# Mutating a nanobody against a predicted bacterial phosphohydrolase

The target was a predicted phosphohydrolase from bacteria, or possibly one domain of it: MRIHVLSDLHLEFGSFDYPKVDADLVVLAGDTHVKLNGAKWAIENIPDVPTLYILGNHEYYGEKLPKLSSKLKELCEGTNIHILENNVFEHKGYRFFGATLWTDMSLHGDPLVGGVEALRMNDYKRIRHSSTYRKLRPIDTQFQHAGTISKMTKFMESGDPANSIIITHHAPSIRSLPHQRRNELISCAYTSHLDDLVEELNPLLWIHGHIHHSQDYNIGKTRILSNPRAYVDSPNTGFEPELVIDLEDELERYRAQ

The starting binder was a nanobody of 122 residues: EVQLVESGGGVVQPGRSLRLSCAASGFSIYYFAMHWVRQAPGKGLEWIGNIFGVLGPKYNPSLKSLVTISRDDSTNTLYLQMNSLRAEDTAIYYCARARAASIGPNGRLKYWGKGTLVTVSS

A model of the two together, with the target as the first chain:
Amino acid sequence: MRIHVLSDLHLEFGSFDYPKVDADLVVLAGDTHVKLNGAKWAIENIPDVPTLYILGNHEYYGEKLPKLSSKLKELCEGTNIHILENNVFEHKGYRFFGATLWTDMSLHGDPLVGGVEALRMNDYKRIRHSSTYRKLRPIDTQFQHAGTISKMTKFMESGDPANSIIITHHAPSIRSLPHQRRNELISCAYTSHLDDLVEELNPLLWIHGHIHHSQDYNIGKTRILSNPRAYVDSPNTGFEPELVIDLEDELERYRAQ
Amino acid sequence: EVQLVESGGGVVQPGRSLRLSCAASGFSIYYFAMHWVRQAPGKGLEWIGNIFGVLGPKYNPSLKSLVTISRDDSTNTLYLQMNSLRAEDTAIYYCARARAASIGPNGRLKYWGKGTLVTVSS
């Protein structure tokens, strides 16, 4: 089973010609476009293969958390585009869990300090809370993060880790950050310190976005992978527009360990 | 290495309150579901409750009015406050960590402390 891996296309800043790739499934690991536009683009431009669509923080700009995910699911009903937000997709003997994830604001210690720093992000200026219509706050995304980790745990415990793929927008480890960014307090809004959790749950593969620097490394038996386009004029992200992962090759690697 | 060390047990009179502590090392308690479980003499394990992340604590419904679970992330310590203790609360009290964020039955708890004995007696 071959998967085409993309993230952070940011179509709000420039077009992307979807390449012809021989794949059984497409992954969009968040920040494809704002609002409903990324899903509309995917319906019109991606071949008739299952496509897993993760909401990034940019999807929510001018929208409401969590209501946007329901609007996207309604829009994509009956299409090959599958919106994943704390839910599961199964295809050809593999299981996929997808969610935005957010962060717990604890990368560098006290989550209150991290949360105050995170207020600089557009996430807390341009996203509204669904039930109150107030601006989104770091505590709200911390609740989303904890809820996602609980559901991810249930997902991992309900099946074979060797056939289980995790897809998020926010990153699971400081190791996804460029070395120069690892000491910045704002980095608590990009990633959490989930290394021990990854080793405990031990999925086959974890795909993410958000950090505009391509990464490919292992935490225990789990391969951590990102392939972000980022902004149209962002050189040196390491983006590979035709990146395909063969899951049978990954399973062979995983079992050999 | 994951270690959990309970303390604060002992003999206490009925109607009194008691706070148990669990000092954790080798991991941050913030990232994992932390549980309290007890075992009365001759009985099976009884789940008391858990706490995970910012979600706040969850309790066994039969104990909800009698217990409070809290934690201090800066000291990596889990707490169990018990009020209005009764003879039937005599048990070994265990601190346990789930594999991740599991709030399921006791059988899914991976790491356990040695326990601390609470005896409620006149």

Residues are numbered sequentially along each chain, not by an antibody scheme. All structures and binding effects came from computation, and none was measured.

The site lay mainly on two helical stretches of the target. One carried Q142, F143, A146, I149, S150, T153 and E157, and the other carried D196, L197, E200 and L201. Loop residues D104, H193 and L194 bordered them.

In the starting binder, Y30 and Y31 of CDR1 rested on those loops, while F32 lay against target D196, L197 and E200. From CDR2, F52, V54 and L55 covered the first helix between Q142 and I149. In CDR3, A100 spanned the helices and A101 sat against the first. Binder R97, R99, K110 and Y111 gathered around target E200, with R97 and K110 forming salt bridges to it.

Each mutant was made from the best design so far, called the template, and compared with it. Mutations always refer to the binder.

## G56→P and A100→G

With G56→P and A100→G together, predicted binding showed a gain over the starting template. In CDR2, G56 had made no steady contact, whereas proline grazed target F143. In CDR3, A100 had nestled against target T153, L197 and L201, whereas glycine only brushed T153 and L197. Binder R108 also came to rest against target E157.

Proline restricts a backbone and glycine frees it, so either might have helped its loop settle, but their effects were not separated. Both were carried into the new template.

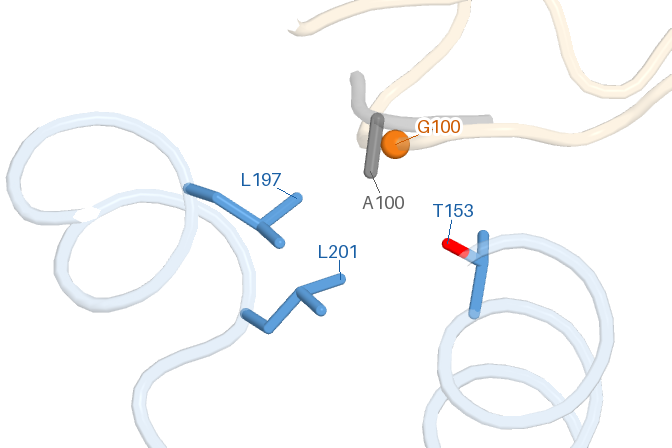
A100→G beside target T153, L197 and L201, with the old side chain in gray, the new residue in orange and target residues in blue. These views use one predicted model apiece and draw its polar contacts as dashes; only those that persist from model to model count as bonds in the text.

## S102→H

In the S102→H mutant, the modelled hold on the target was about unchanged. This CDR3 serine had formed a hydrogen bond with target E157, and histidine did the same. The position apparently had room for a larger residue that preserved the bond. The template kept serine.

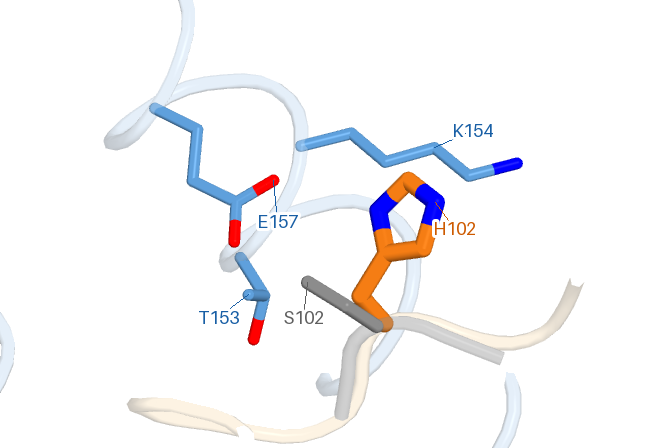
S102→H with target T153, K154 and E157.

## V54→P

Given V54→P, predicted binding dropped sharply. The CDR2 valine had leaned on target Q142 and F143, but the mutant could not be placed reliably on the target, leaving no new contacts to interpret. Proline lacks a backbone NH and restricts backbone angles, so it may have favored a less suitable loop shape. Valine stayed.

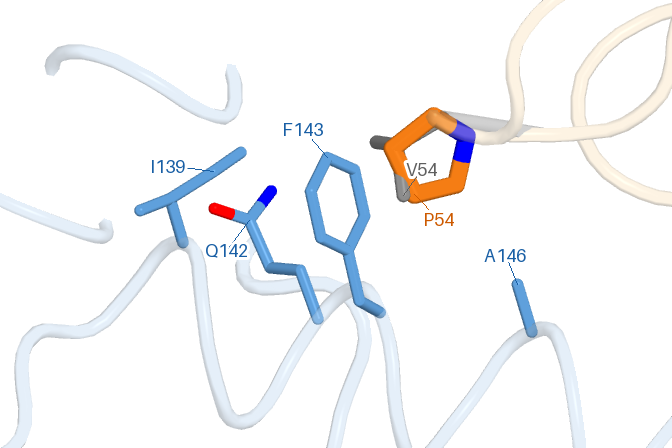
V54→P with target I139, Q142, F143 and A146.

## Y111→K

Y111→K was predicted to make the nanobody bind far worse. The CDR3 tyrosine had been hydrogen-bonded to target E200, while lysine found no steady partner. Binder F32 also lost its contact with target L197.

A positive charge near a glutamate does not guarantee a salt bridge. Binder R97 and K110 had paired with E200 from the start, and the tyrosine ring may have offered structural support that a flexible lysine could not. The mutation was set aside.

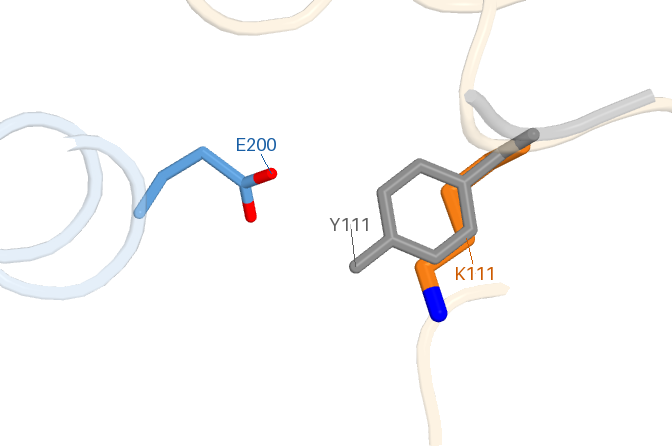
Y111→K with target E200.

## R99→E

Computed affinity after R99→E stood far below that of the template. This CDR3 arginine had lain against target E200, forming a salt bridge to its side chain and a hydrogen bond to its backbone. The mutant gave no trustworthy bound arrangement. Repulsion is a plausible cause, since the mutation put an acid near target E157 and E200. It was not kept.

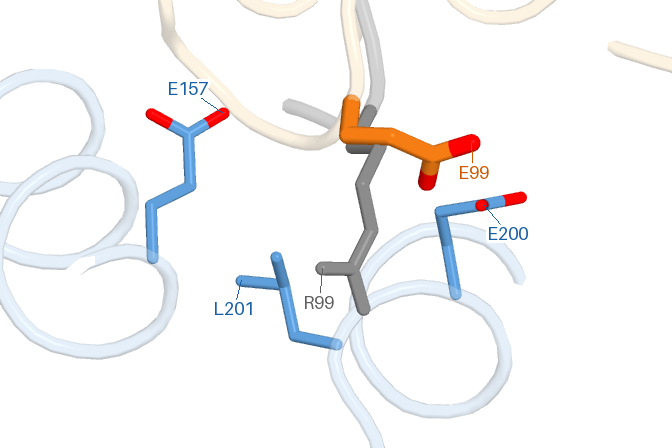
R99→E laid onto the template's pose, with target E157, E200 and L201.

## K58→E

Benchmarked against the template, the K58→E mutant ranked higher for predicted binding. Neither lysine nor glutamate at this CDR2 position made steady contact with the target, so the contacts did not explain the gain. An indirect effect on the loop was possible. E58 joined P56 and G100 in the template.

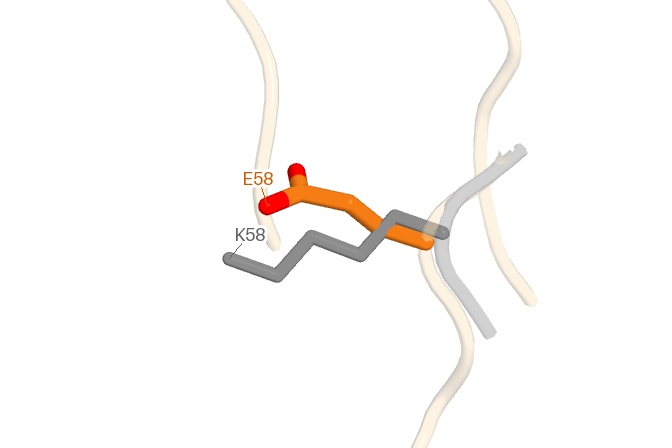
K58→E, with no target residue close enough to be drawn.

## L55→D and R99→E

For L55→D combined with R99→E, the predicted result was a large loss of binding. L55 in CDR2 had covered the nonpolar target residues F143 and A146, and R99 had rested against target E200 while bonding to its backbone. The mutant's position on the target was uncertain.

Burying aspartate against a nonpolar patch is usually costly. However, R99→E had already caused a large loss alone, so the effect of L55→D could not be judged. Neither was carried forward.

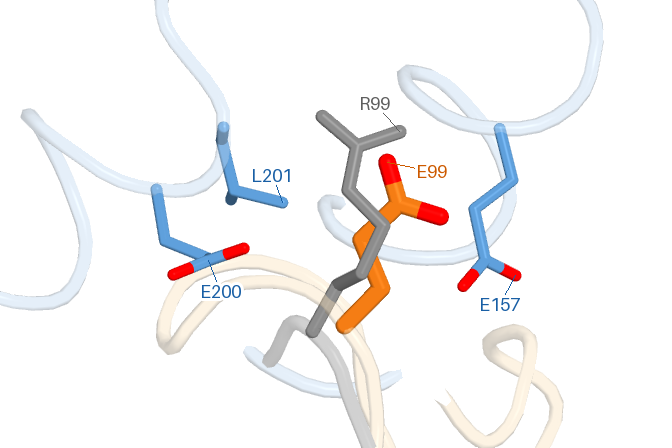
R99→E in the double mutant, laid onto the template's pose, with target E157, E200 and L201.

## S102→Q

In the S102→Q mutant, the expected hold on the target was much weaker. Glutamine still touched target E157 but did not reproduce serine's hydrogen bond. Binder R108 also lost both its packing against E157 and its bond to that residue's backbone.

Because histidine had been tolerated here, size alone was an unlikely cause. The comparison suggested that position 102 needed a donor with suitable geometry for E157. Serine remained.

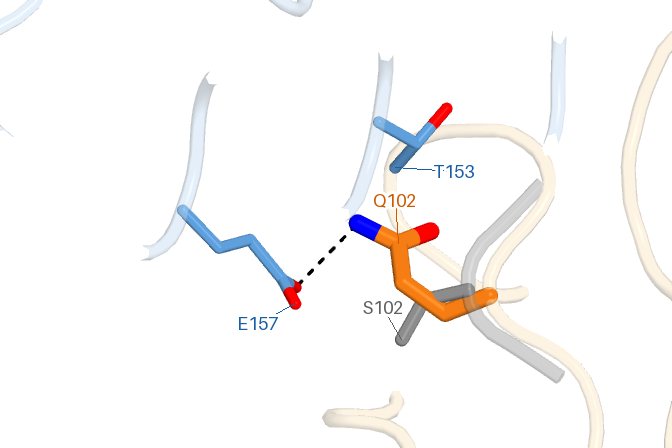
S102→Q with target T153 and E157.

## F52→L

With F52→L, modelled binding fell steeply. The CDR2 phenylalanine had pressed against target A146 and I149, while leucine only skimmed A146 and S150. Binder Y31 gained contact with target L194, evidently without making up the difference. Leucine is also hydrophobic, so the ring's reach and flat shape probably mattered. The template retained F52.

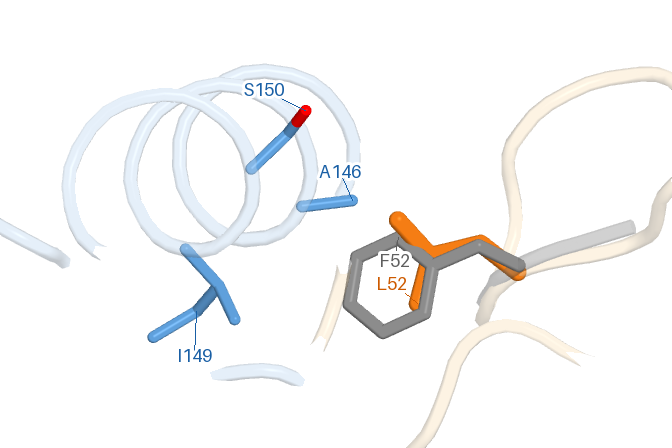
F52→L with target A146, I149 and S150.

## V54→P with E58 present

On the template carrying E58, V54→P was again predicted to make binding far worse. Valine had still contacted target Q142 and F143, and once more the proline mutant could not be positioned with confidence. The nearby charge reversal had apparently made CDR2 no more tolerant of this mutation, which was discarded.

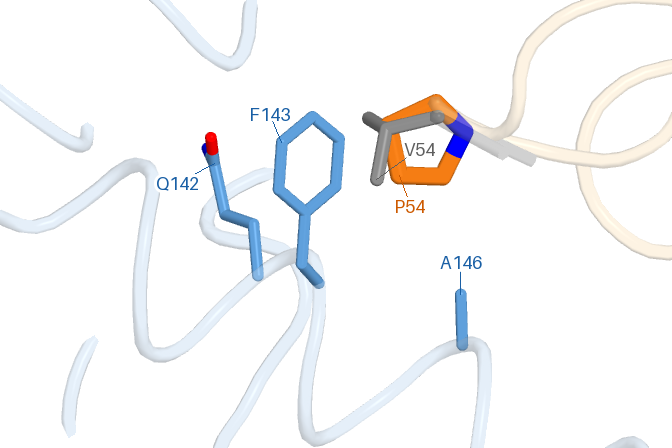
V54→P with target Q142, F143 and A146.

## Y31→L and Y111→K

After Y31→L and Y111→K, predicted affinity stood below the template's. Y31 in CDR1 had rested on target H193, while leucine made only glancing contact with D104, H193 and L194. Y111 had just brushed target E200 in this template, and lysine made no steady contact. Binder F32 lost target L197, and binder A101 lost its backbone hydrogen bond to target S150.

The loss was milder than with Y111→K alone, but the templates differed, so this did not show that leucine helped. Both tyrosines stayed.

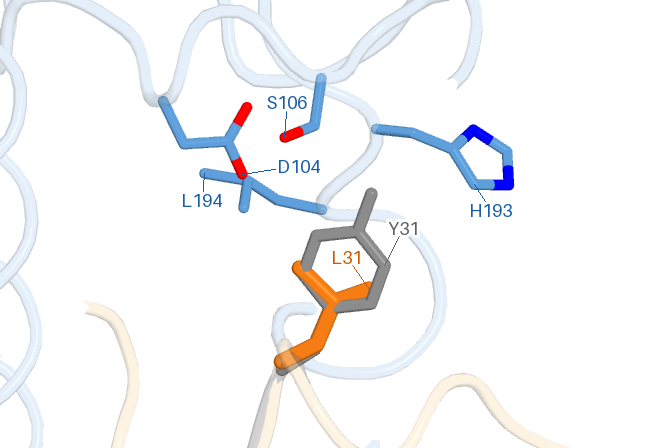
Y31→L with target D104, S106, H193 and L194.

## P56→K

Set against the template, the P56→K mutant ranked about equally for predicted binding. Proline's faint contact with target F143 disappeared, lysine found no lasting partner, and binder Y111 regained its hydrogen bond to target E200.

Proline therefore seemed dispensable here. This did not prove that A100→G had caused the earlier gain, because glycine was never restored at position 56. The template kept P56.

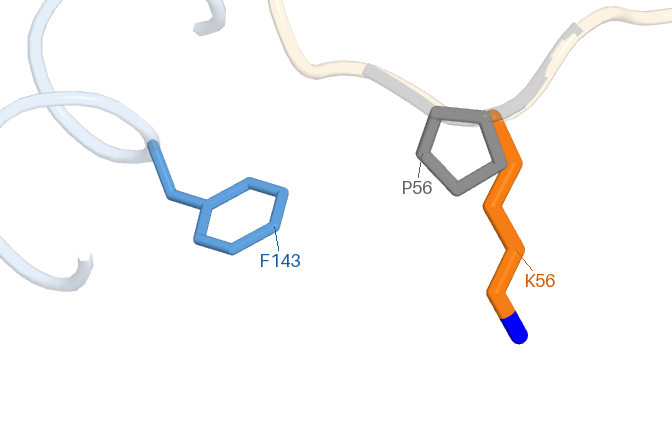
P56→K with target F143.

## R99→F

For R99→F, the computed result was a large gain in binding over the template. Arginine had engaged only target E200, through packing and a hydrogen bond to its backbone. Phenylalanine stayed against E200 and also reached T153, E157 and L201, spanning both helices. The backbone of binder G100 gained a hydrogen bond to E200, although binder R108 lost its contacts with E157.

The ring probably suited the nonpolar surface formed by L201, the threonine methyl and the carbon stems of the glutamates. Read alongside R99→E, this suggested that the position disfavored negative charge but gained more from broad packing than from positive charge. F99 entered the template.

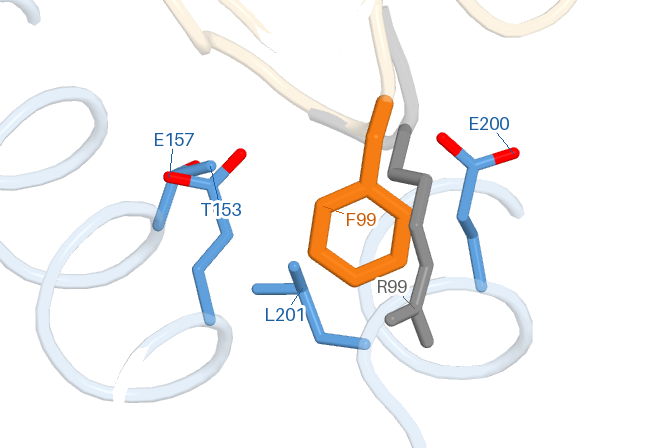
R99→F with target T153, E157, E200 and L201.

## A101→I

In the A101→I mutant, the predicted grip on the target was far weaker. Isoleucine preserved this CDR3 alanine's contacts with target I149 and S150, along with its backbone hydrogen bonds to S150 and T153. Elsewhere, binder Y30 reached target S106 and binder V54 reached target I139, while binder F32 lost target E200.

These contacts did not readily explain so large a loss. The bulky, branched side chain may have crowded the helix and shifted the nanobody. Alanine was retained.

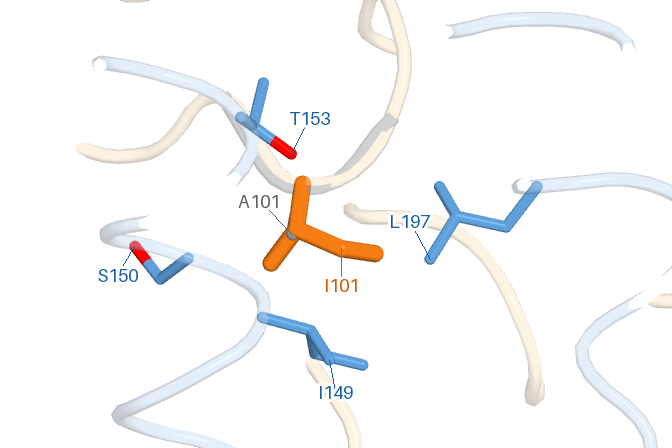
A101→I with target I149, S150, T153 and L197.

## I103→R

Given I103→R, modelled binding stayed roughly level. The CDR3 isoleucine had lightly touched target S150, and arginine formed a hydrogen bond with it. That bond may only have repaid the cost of displacing water and ordering a long side chain. The template was left unchanged.

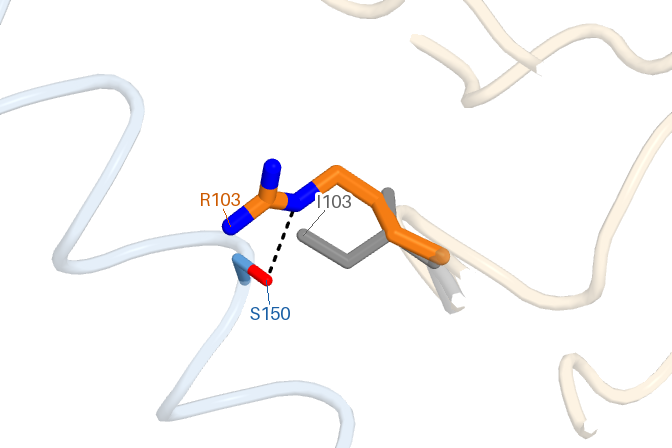
I103→R with target S150.

## F52→L with F99 present

On the template carrying F99, F52→L was predicted to make the nanobody bind worse. Leucine settled against target S150, giving up the ring's contacts with A146 and I149. Binder V54 gained target I139, and binder F32 lost target E200. The penalty was smaller than before, but both leucine mutants had lost contact between position 52 and I149, which pointed to a need for the ring's reach. F52 stayed.

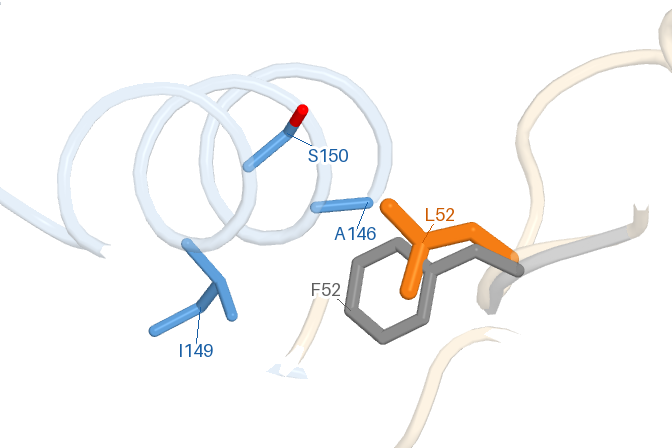
F52→L beside target A146, I149 and S150.

## V54→P with F99 present

Expected affinity after V54→P stood below that of the template. This time proline could be placed, keeping valine's contacts with target Q142 and F143 and adding A146. F99 may have anchored the complex enough to soften the loss. That proline still ranked lower was consistent with a backbone cost, and valine was kept.

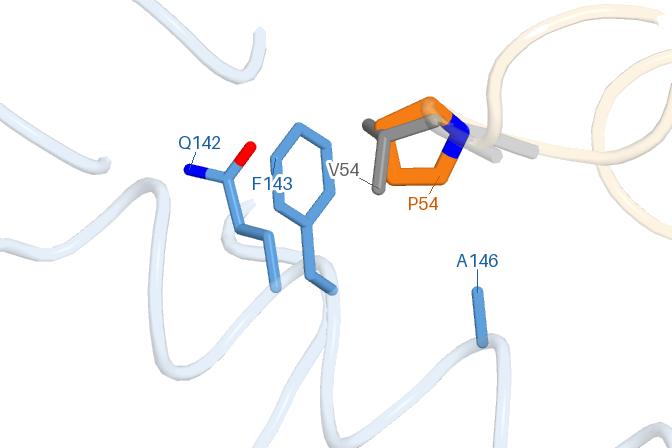
V54→P beside target Q142, F143 and A146.

## The final design

The best design carried G56→P, K58→E, R99→F and A100→G. It ranked far above the start for predicted binding, and its interface was modelled with confidence.

Its sequence was: EVQLVESGGGVVQPGRSLRLSCAASGFSIYYFAMHWVRQAPGKGLEWIGNIFGVLPPEYNPSLKSLVTISRDDSTNTLYLQMNSLRAEDTAIYYCARAFGASIGPNGRLKYWGKGTLVTVSS

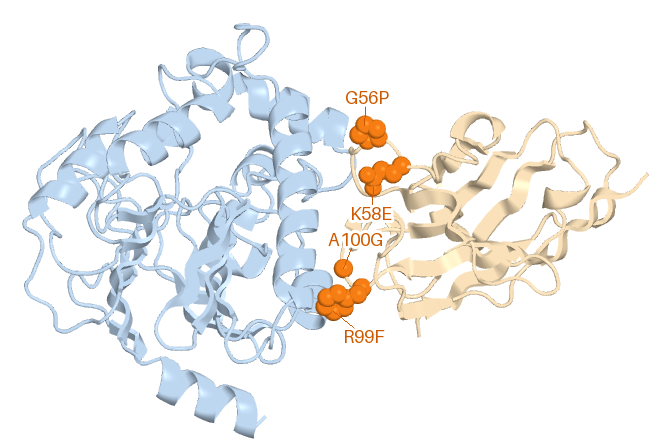
The whole final complex, with the target in pale blue, the binder in pale orange and side chains that differ from the start as orange spheres.

## What this target wants from a binder

The predictions favored aromatic packing against the helices, with binder F99 across target T153, E157, E200 and L201, and binder F52 on target A146 and I149. Binder V54 and L55 extended that nonpolar cover, while Y30, Y31 and F32 lay against target D104, H193, D196 and E200.

In CDR3, the favored design had small residues at 100 and 101, whose backbones bonded to target E200, S150 and T153. Position 102 accepted serine or histidine as a partner for target E157. Binder R97 and K110 held salt bridges to E200, although their importance was never tested by mutation. Glutamate was preferred to lysine at 58 for unclear reasons, and positions 56 and 103 tolerated the basic residues tried.

The predictions argued against an acid at 99, proline at 54, leucine at 52, isoleucine at 101, glutamine at 102 and lysine at 111. Even beside this target's acidic residues, they favored a side chain that fitted the surface over one that simply carried the opposite charge.